Antibody replacements against a bacterial plasmid stabilization protein

The target is a bacterial plasmid stabilization protein: MRIRYTREAIQDLQRLRAFIAQHDPQAAARAATDLVRRIEALAAHPRLGRPVEQAPAPDVLRDLITPHHVIRYLLHDDTLHILRLWHQRENLPGGI

The starting antibody Fv, numbered sequentially along each chain, is: VH: QITLKESGPTLVKPTQTLTLTCTVSGFSLRSFYVHWIRQPPGKALEWLGVIIWEEYELYNAAFMSRLTITKDNSKNQVVLTMNNMDPVDTATYYCARPAVGGHYFAYWGQGTLVTVSS VL: DIQMTQSPSSLSASVGDRVTITCKASQDIRKYLAWYQQKPGKAPKLLIYDASTRQTGVPDRFSGSGYGTDFTFTISSLQPEDIATYFCQQIRSISRTFGQGTKLEIK

Predicted complex (target, then binder):
């Protein structure tokens, strides 16, 4: 499947990187690279994330759970849209 | 009590922009998606689109070049903007919300008829 | 888009009759089909979801069945208040599509 990032997803990734970099800039670069690698692997396994119950349609909105982060993505028109990323200990901004 | 109500102009001239507001009560726009749907007189319902979160819009491909949906969670409002209106866009416009835990439209506004004519 | 083909377009029946309406999806939608009732000048009312589950407050004379592409809606014993247009909706995809409707009249 083709992967596309929303503007919000790019901003989320930058925010998460900046937060880690406040304490360890090299760890921030590694975490960002790891997240991007995990996202790219979804193209081969688009249903790897678990379904989100409150979705615009059944089974199309999914969360990939990594050790520290959640990646929310949408399966639409043979494209995997990366919508949001957040740390597991924070709430999703703006609700659903 | 869950309610949705469509408001806006009922007469629009060709080429003008239509703006409709869905005002909701009894639930939070942070918890449920509100969809826009229309029904031309005597014809099938047509799904127009939905906004997820505050900024991710999903539209019917037939209308996507002319549609914008926005929402304001604090005002309980979901706003439909449709550019370049044509007489074929004459329809009753509805906003609707799914049931809890589902995707089926259990709650509808009463609808507002928008007539597009010179 | 997933096309929904509904038949018949109109139907005339007597009170007490069994009424059957069908919807066919252009591709597999599993159970993700709803049936609505719409009376003139009113918003649609959800009757059946997940192909066969009645919405709360809907009388038992309304039922649905099917899976995949072929779906059936039945009124077991038609009542005078059932005069309406009935239509199906697939919700398998984000871009919802609706059947064109069946106008039901009493003889």
């Amino acid at each position: 499947m083709r992967i596309r990032y929303t503007r919000e997803a790019i901003q989320d990734l930058q925010r998460l990187r900046a937060f880690i970099a406040q304490h360890d800039p090299q760890a921030a670069a590694r975490a960002a690279t790891d997240l991007v690698r995990r996202i790219e692997a979804l193209a081969a396994h688009p249903r790897l994330g678990r379904p989100v119950e409150q979705a615009p349609a059944p089974d199309v909105l999914r969360d990939l759970i990594t050790p520290h982060h959640v990646i929310r993505y949408l399966l639409h028109d043979d494209t995997l849209h990366i919508l949001r990323l957040w740390h597991q200990r924070e709430n999703l901004p703006g609700g659903i | 009590q869950i309610t949705l109500k469509e408001s806006g102009p009922t007469l629009v001239k060709p080429t003008q922009t239509l703006t409709l507001t869905c005002t909701v009560s009894g639930f939070s726009l942070r918890s449920f998606y509100v969809h826009w749907i229309r029904q031309p007189p005597g014809k099938a319902l047509e799904w127009l689109g939905v906004i997820i979160w505050e900024e991710y819009e999903l539209y019917n491909a037939a209308f996507m070049s002319r549609l914008t949906i926005t929402k304001d969670n604090s005002k309980n409002q979901v706003v439909l903007t449709m550019n370049n209106m044509d007489p074929v866009d004459t329809a009753t416009y509805y906003c609707a919300r799914p049931a809890v835990g589902g995707h089926y439209f259990a709650y509808w506004g009463q609808g507002t008829l928008v007539t597009v004519s010179s | 888009d997933i096309q929904m083909t509904q038949s018949p377009s109109s139907l005339s029946a007597s009170v007490g009759d069994r009424v059957t309406i069908t919807c066919k999806a252009s591709q597999d939608i599993r159970k993700y089909l709803a049936w609505y009732q719409q009376k003139p000048g009113k918003a649609p009312k959800l009757l059946i979801y997940d192909a066969s589950t009645r919405q709360t407050g809907v009388p038992d004379r309304f039922s649905g069945s099917g899976y995949g592409t072929d779906f059936t809606f039945t009124i077991s014993s038609l009542q005078p208040e059932d005069i309406a247009t009935y239509f199906c909706q697939q919700i398998r995809s984000i871009s919802r599509t609706f059947g064109q409707g069946t106008k039901l009249e009493i003889k």

All structures and effects here are computed rather than measured, with each outcome drawn from a comparison of predicted interfaces.

The first variant is light I91→Y, in CDR-L3, where the isoleucine rests against target P58. This binder is predicted to bind more strongly than the starting design, and it becomes the parent, the design on which further replacements are made. The tyrosine only grazes target A57 and P58, while heavy S31 loses its hydrogen bond to target Q54 and heavy W53 leaves target R84. The contacts do not explain the gain.

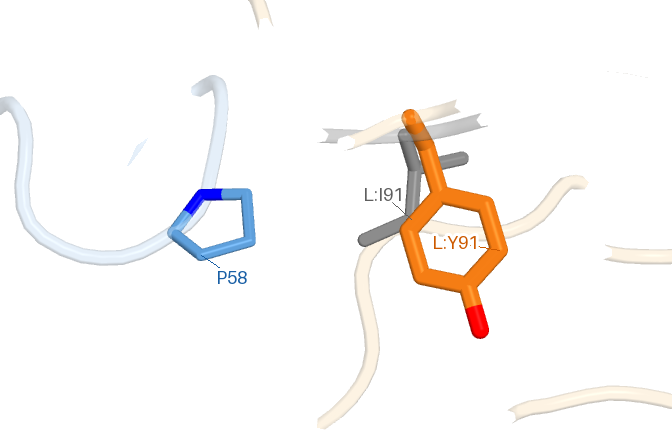
Light I91→Y beside target P58, with the old side chain gray, the new one orange and the target blue. Each close-up shows one of several predicted models, with close polar atoms joined by dashes; a bond that most other predictions lack is treated as absent in the text.

Heavy Y33, in CDR-H1, now hydrogen bonds to the backbone of target Q54 and lies against Q54, A55, P56 and I96. If heavy Y33→N is made, the binder is expected to bind far worse. No reliable pose emerges, perhaps because this parent depends on the ring's broad contact, which a small amide cannot supply.

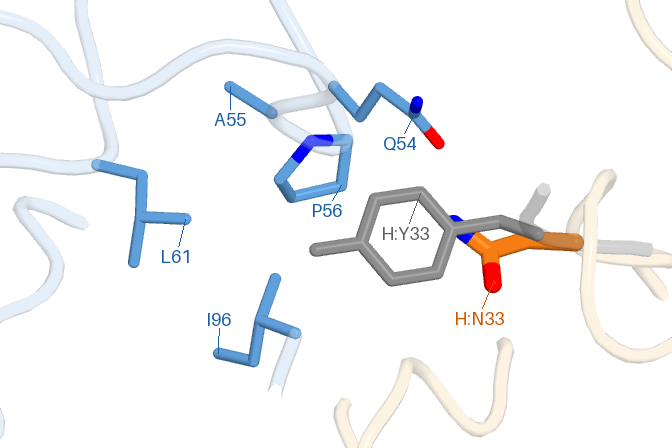
Heavy Y33→N with target Q54, A55, P56, L61 and I96.

Heavy Y33→D exchanges the same ring, on the same target loop, for an acid. Its predicted binding is judged far worse than the parent's. The complex cannot be modelled with confidence. Besides removing the ring, aspartate probably puts a charge where nothing compensates for it.

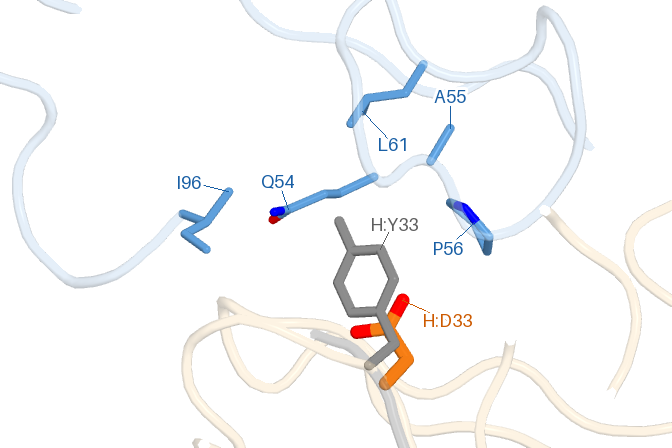
Heavy Y33→D with target Q54, A55, P56, L61 and I96.

Next comes heavy R30→S + heavy H35→L + light R92→T. Heavy R30 shares a backbone hydrogen bond with target I96, heavy H35 brushes target P56, and light R92 hydrogen bonds to the backbone of target P58. When these replacements are introduced, predicted binding is weakened. Neither new heavy residue keeps a steady contact, and light T92 only skims target A57 and P58. Heavy L58 also loses target P56, and light I94 loses target A57. A looser hold on this loop may be responsible, though no single replacement can be blamed.

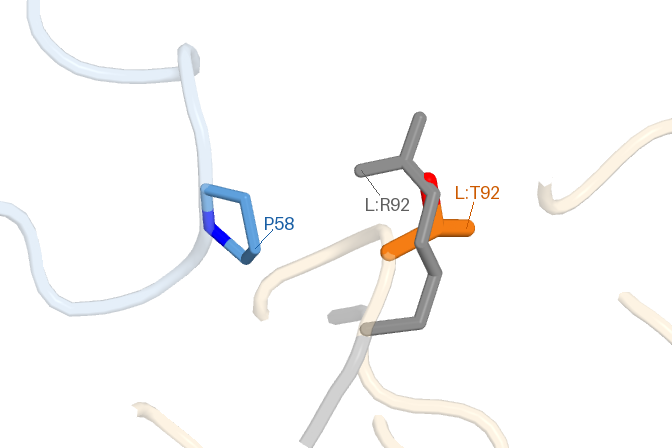
Light R92→T beside target P58.

Heavy R30→T + heavy Y33→A + heavy W53→F alters residues that all touch target I96. Heavy Y33 also covers target Q54 to P56, and heavy W53, in CDR-H2, meets target R72. This binder is predicted to engage the target far less tightly than the parent does. Its placement is uncertain. Losing the ring at heavy 33 may be enough, but the effects cannot be separated.

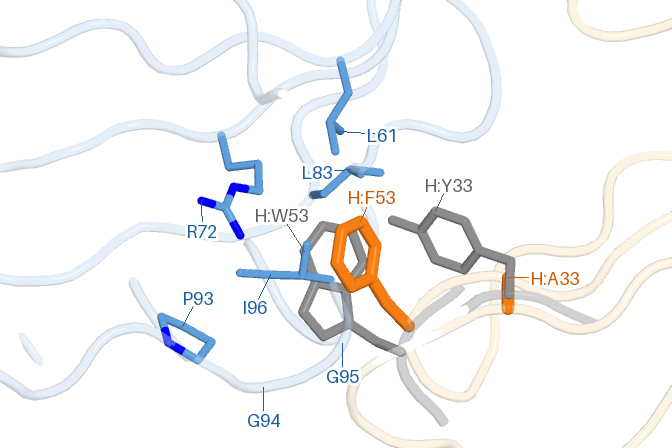
Heavy W53→F + heavy Y33→A near target L61, R72, L83 and I96.

Heavy W53→M changes only the tryptophan lying against target R72 and I96. Introduce it and what you get is a large improvement in predicted binding, so this variant becomes the parent. Methionine keeps the contact with target R72 but not I96, and light I94 loses target A57. A flexible side chain may fit this pose more easily, although the contacts alone do not account for so large a gain.

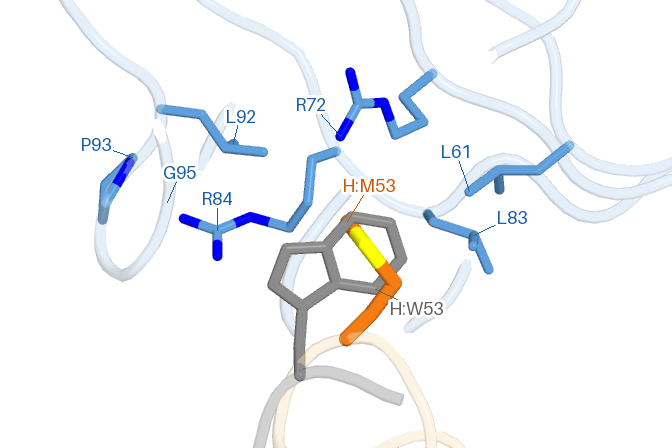
Heavy W53→M among target L61, R72, L83, R84 and L92.

Heavy Y33→N is now evaluated in this parent, where the tyrosine sits against target A55 and P56. The binder is predicted to bind more weakly. Asparagine hydrogen bonds to the backbone of target Q54, but heavy Y56 loses its packing with target H81, heavy L58 leaves target H76, and light R30 loses its salt bridge to target D59. Here the new bond apparently does not repay those losses.

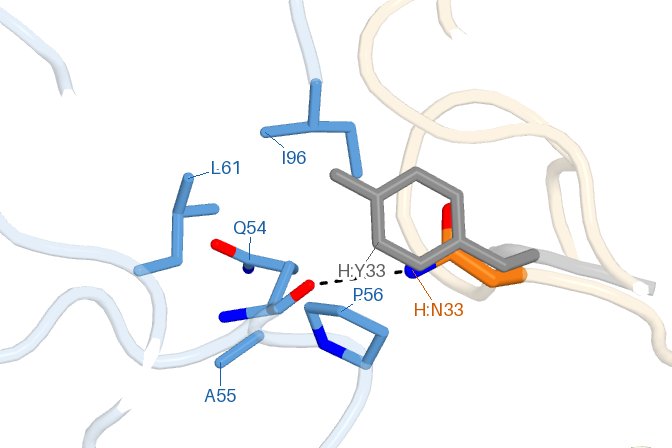
Heavy Y33→N with target Q54, A55, P56, L61 and I96.

Heavy M53→W + heavy E54→M + heavy E55→G rewrites part of CDR-H2. Heavy M53 contacts target R72, heavy E54 grazes target G94, and heavy E55 lies against the like-charged target E8. If these replacements are made, the binder is expected to bind worse. The tryptophan settles against target E8 and R84, heavy R30 regains its backbone bond to target I96, and light I94 regains target A57. Heavy M54 and G55 find no steady partner, so relief of the charge repulsion may be outweighed by lost packing or a floppier loop.

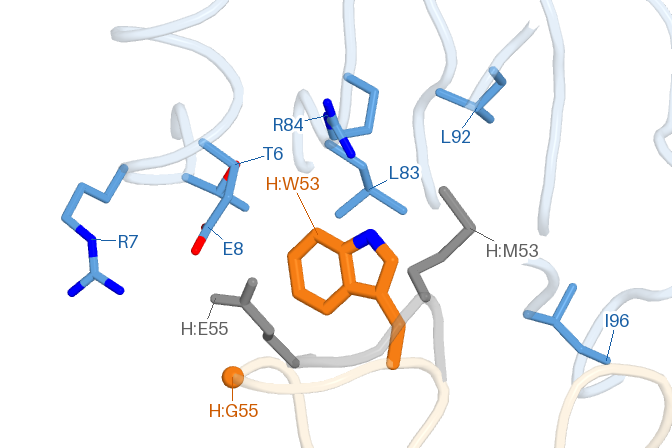
Heavy M53→W + heavy E55→G near target R7, E8, L83 and R84.

Heavy Y33→N + heavy M53→W + heavy E54→M changes the tyrosine on target A55 and P56, the methionine on target R72 and the glutamate near target G94. Its predicted binding is judged better, and it becomes the parent. Heavy N33 hydrogen bonds to the backbone of target Q54, heavy W53 takes up a new site on target V52, Q54 and L61, and heavy M54 covers target R72 and L83. Heavy S31 regains its bond to target Q54, heavy E55 moves away from target E8, and heavy Y56 loses its hydrogen bond to target H81.

This sequence differs from the first heavy Y33→N variant only by heavy E54→M, which isolates the methionine's value in that background. Plausibly it suits the nonpolar surface at target L83 better than glutamate, while the small asparagine leaves room for the tryptophan to move.

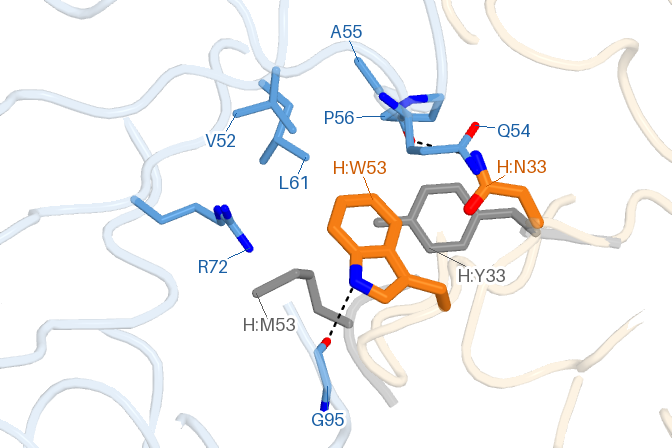
Heavy M53→W + heavy Y33→N near target V52, Q54, L61 and R72, with the old binder laid onto the new pose.

Consider heavy W53→L + light R92→H + light R96→E. The tryptophan covers target V52, Q54 and L61, light R92 skims target A57 and P58, and light R96 hydrogen bonds to the backbone of target P56. When these enter the parent, predicted binding is greatly weakened. No dependable pose is found. Leucine offers less surface, and glutamate cannot donate arginine's hydrogen bond, so either could contribute.

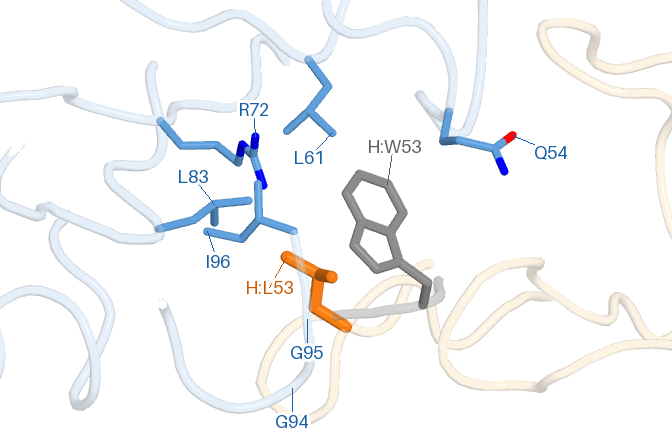
Heavy W53→L near target Q54, L61 and R72, with the variant laid onto the parent's pose.

Heavy F32→N replaces a CDR-H1 ring that only just reaches target Q54. The binder bearing it is predicted to engage the target about as tightly as the parent does, and the parent is kept. Asparagine makes no lasting contact, which suggests that the ring adds little to the interface.

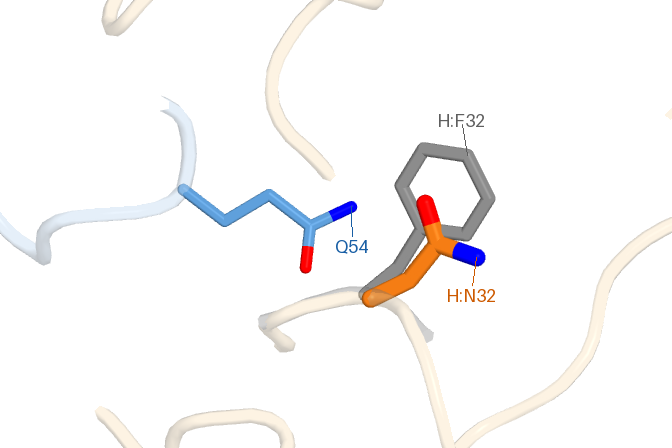
Heavy F32→N beside target Q54.

The next variant is heavy M54→E + heavy Y56→W + light I94→H. The methionine touches target R72 and L83, the tyrosine target L74 and L83, and the isoleucine target A57, V60 and H76. Introduce these and you get a steep decline in predicted binding. The binder has no convincing placement. Glutamate undoes the helpful methionine, while a bulkier ring and a polar histidine may also disturb largely nonpolar contacts.

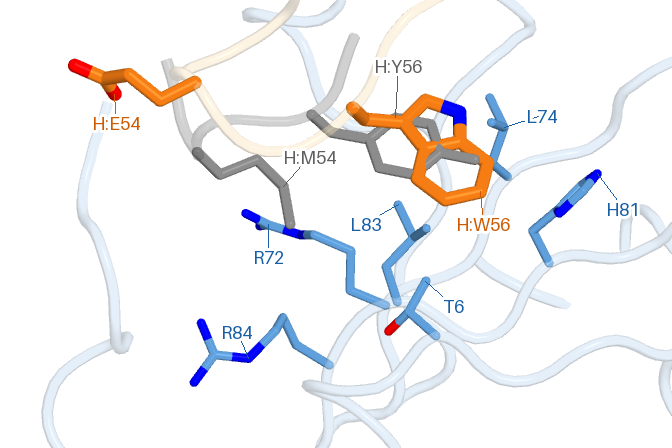
Heavy Y56→W + heavy M54→E near target R72, L74, H81 and L83.

Heavy L58→N changes a CDR-H2 leucine nestled among target P56, L74 and H76. This binder is predicted to bind far more weakly than the parent, and its pose is unresolved. Asparagine is similar in size but polar, so the likely cost is hydrophobic contact where the target's loop meets its strand.

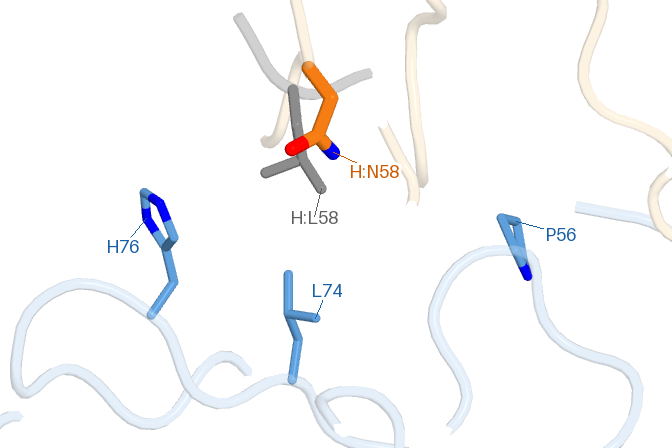
Heavy L58→N with target P56, L74 and H76.

Heavy N33→D turns the amide bonded to the backbone of target Q54 into a carboxylate. If it is made, the binder is expected to bind far worse. No trustworthy complex results. Aspartate keeps the shape but cannot donate a side-chain hydrogen bond, as both asparagine and tyrosine can, which may explain why it fares badly in both parents.

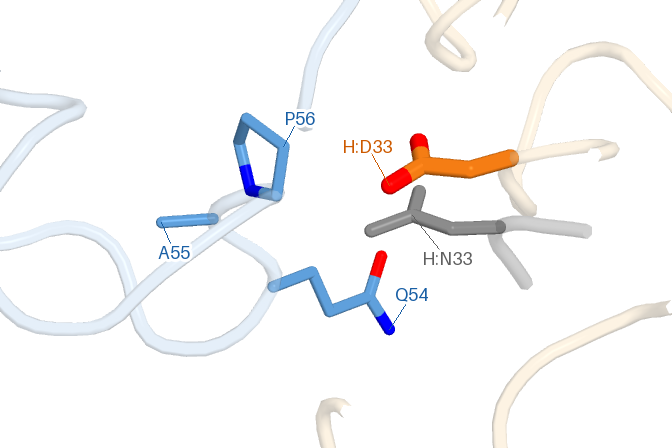
Heavy N33→D with target Q54, A55 and P56.

Heavy Y56→L + light R92→L + light R96→Y replaces the ring on target L74 and L83, the arginine skimming target A57 and P58, and the arginine bonded to the backbone of target P56. Predicted binding is judged far worse than the parent's. The new contacts cannot be read reliably. Loss of the ring or of the hydrogen bond is a plausible cause, but neither is tested alone.

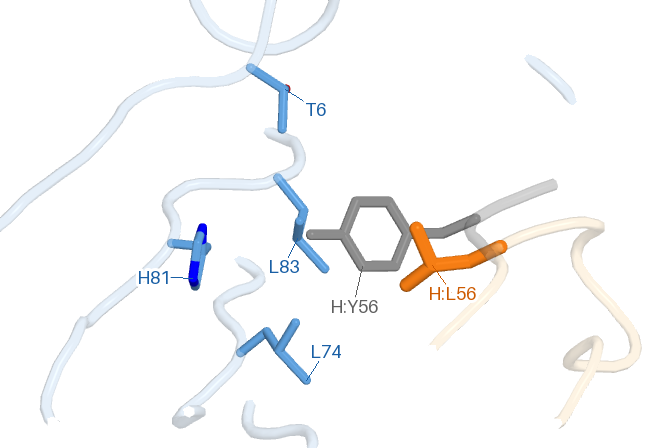
Heavy Y56→L with target T6, L74, H81 and L83.

Light Y32→Q replaces a CDR-L1 ring that leans on target P58. When it is introduced, predicted binding is sharply weakened. The modelling settles on no clear arrangement. Aromatic rings pair well with proline, and a flexible, polar glutamine probably cannot provide the same flat surface.

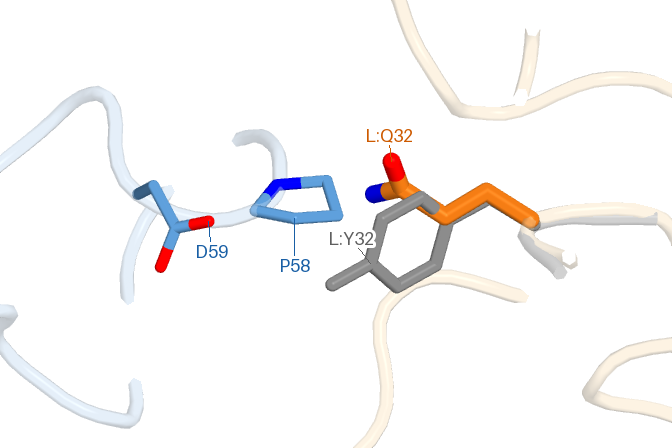
Light Y32→Q near target P58 and D59, with the variant laid onto the parent's pose.

The best design overall carries light I91→Y + heavy Y33→N + heavy E54→M and is predicted to bind far better than the start, with a confidently modelled interface: VH: QITLKESGPTLVKPTQTLTLTCTVSGFSLRSFNVHWIRQPPGKALEWLGVIIWMEYELYNAAFMSRLTITKDNSKNQVVLTMNNMDPVDTATYYCARPAVGGHYFAYWGQGTLVTVSS VL: DIQMTQSPSSLSASVGDRVTITCKASQDIRKYLAWYQQKPGKAPKLLIYDASTRQTGVPDRFSGSGYGTDFTFTISSLQPEDIATYFCQQYRSISRTFGQGTKLEIK

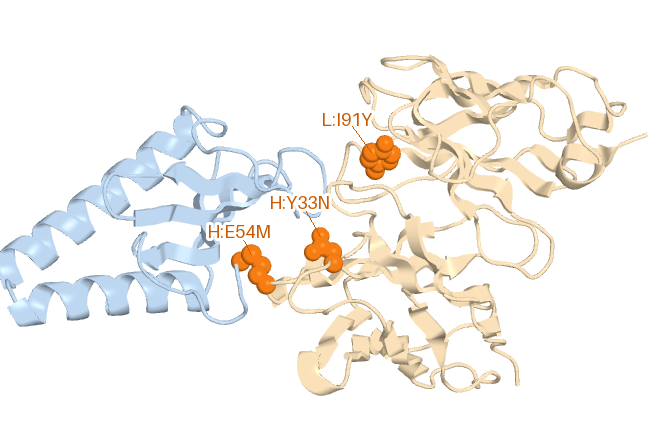
The whole final complex, with the target pale blue, the binder pale orange and side chains that differ from the start as orange spheres.

The predictions favor a binder that holds the target loop from V52 to V60 together with the neighbouring strands. Along the loop backbone they favor hydrogen bond donors: heavy N33 to target Q54, heavy H103 to target A55 and light R96 to target P56. The target's prolines call for nonpolar or aromatic partners, with heavy I52 and L58 on P56 and light Y32 on P58. Light I94 covers target V60 and H76, and light R30 pairs with target D59. Tyrosine is preferred to isoleucine at light 91, for reasons the contacts leave open.

On the strands, the predictions favor large hydrophobic side chains: heavy W53 at target L61, heavy M54 at target R72 and L83, and heavy Y56 at target L74 and L83. Heavy 33, 53 and 54 are best chosen together. With glutamate at 54, tyrosine at 33 and methionine at 53 do best, whereas asparagine at 33 is favored only alongside W53 and M54. The clearest things to avoid are aspartate at heavy 33 and polar amides in place of heavy L58 or light Y32.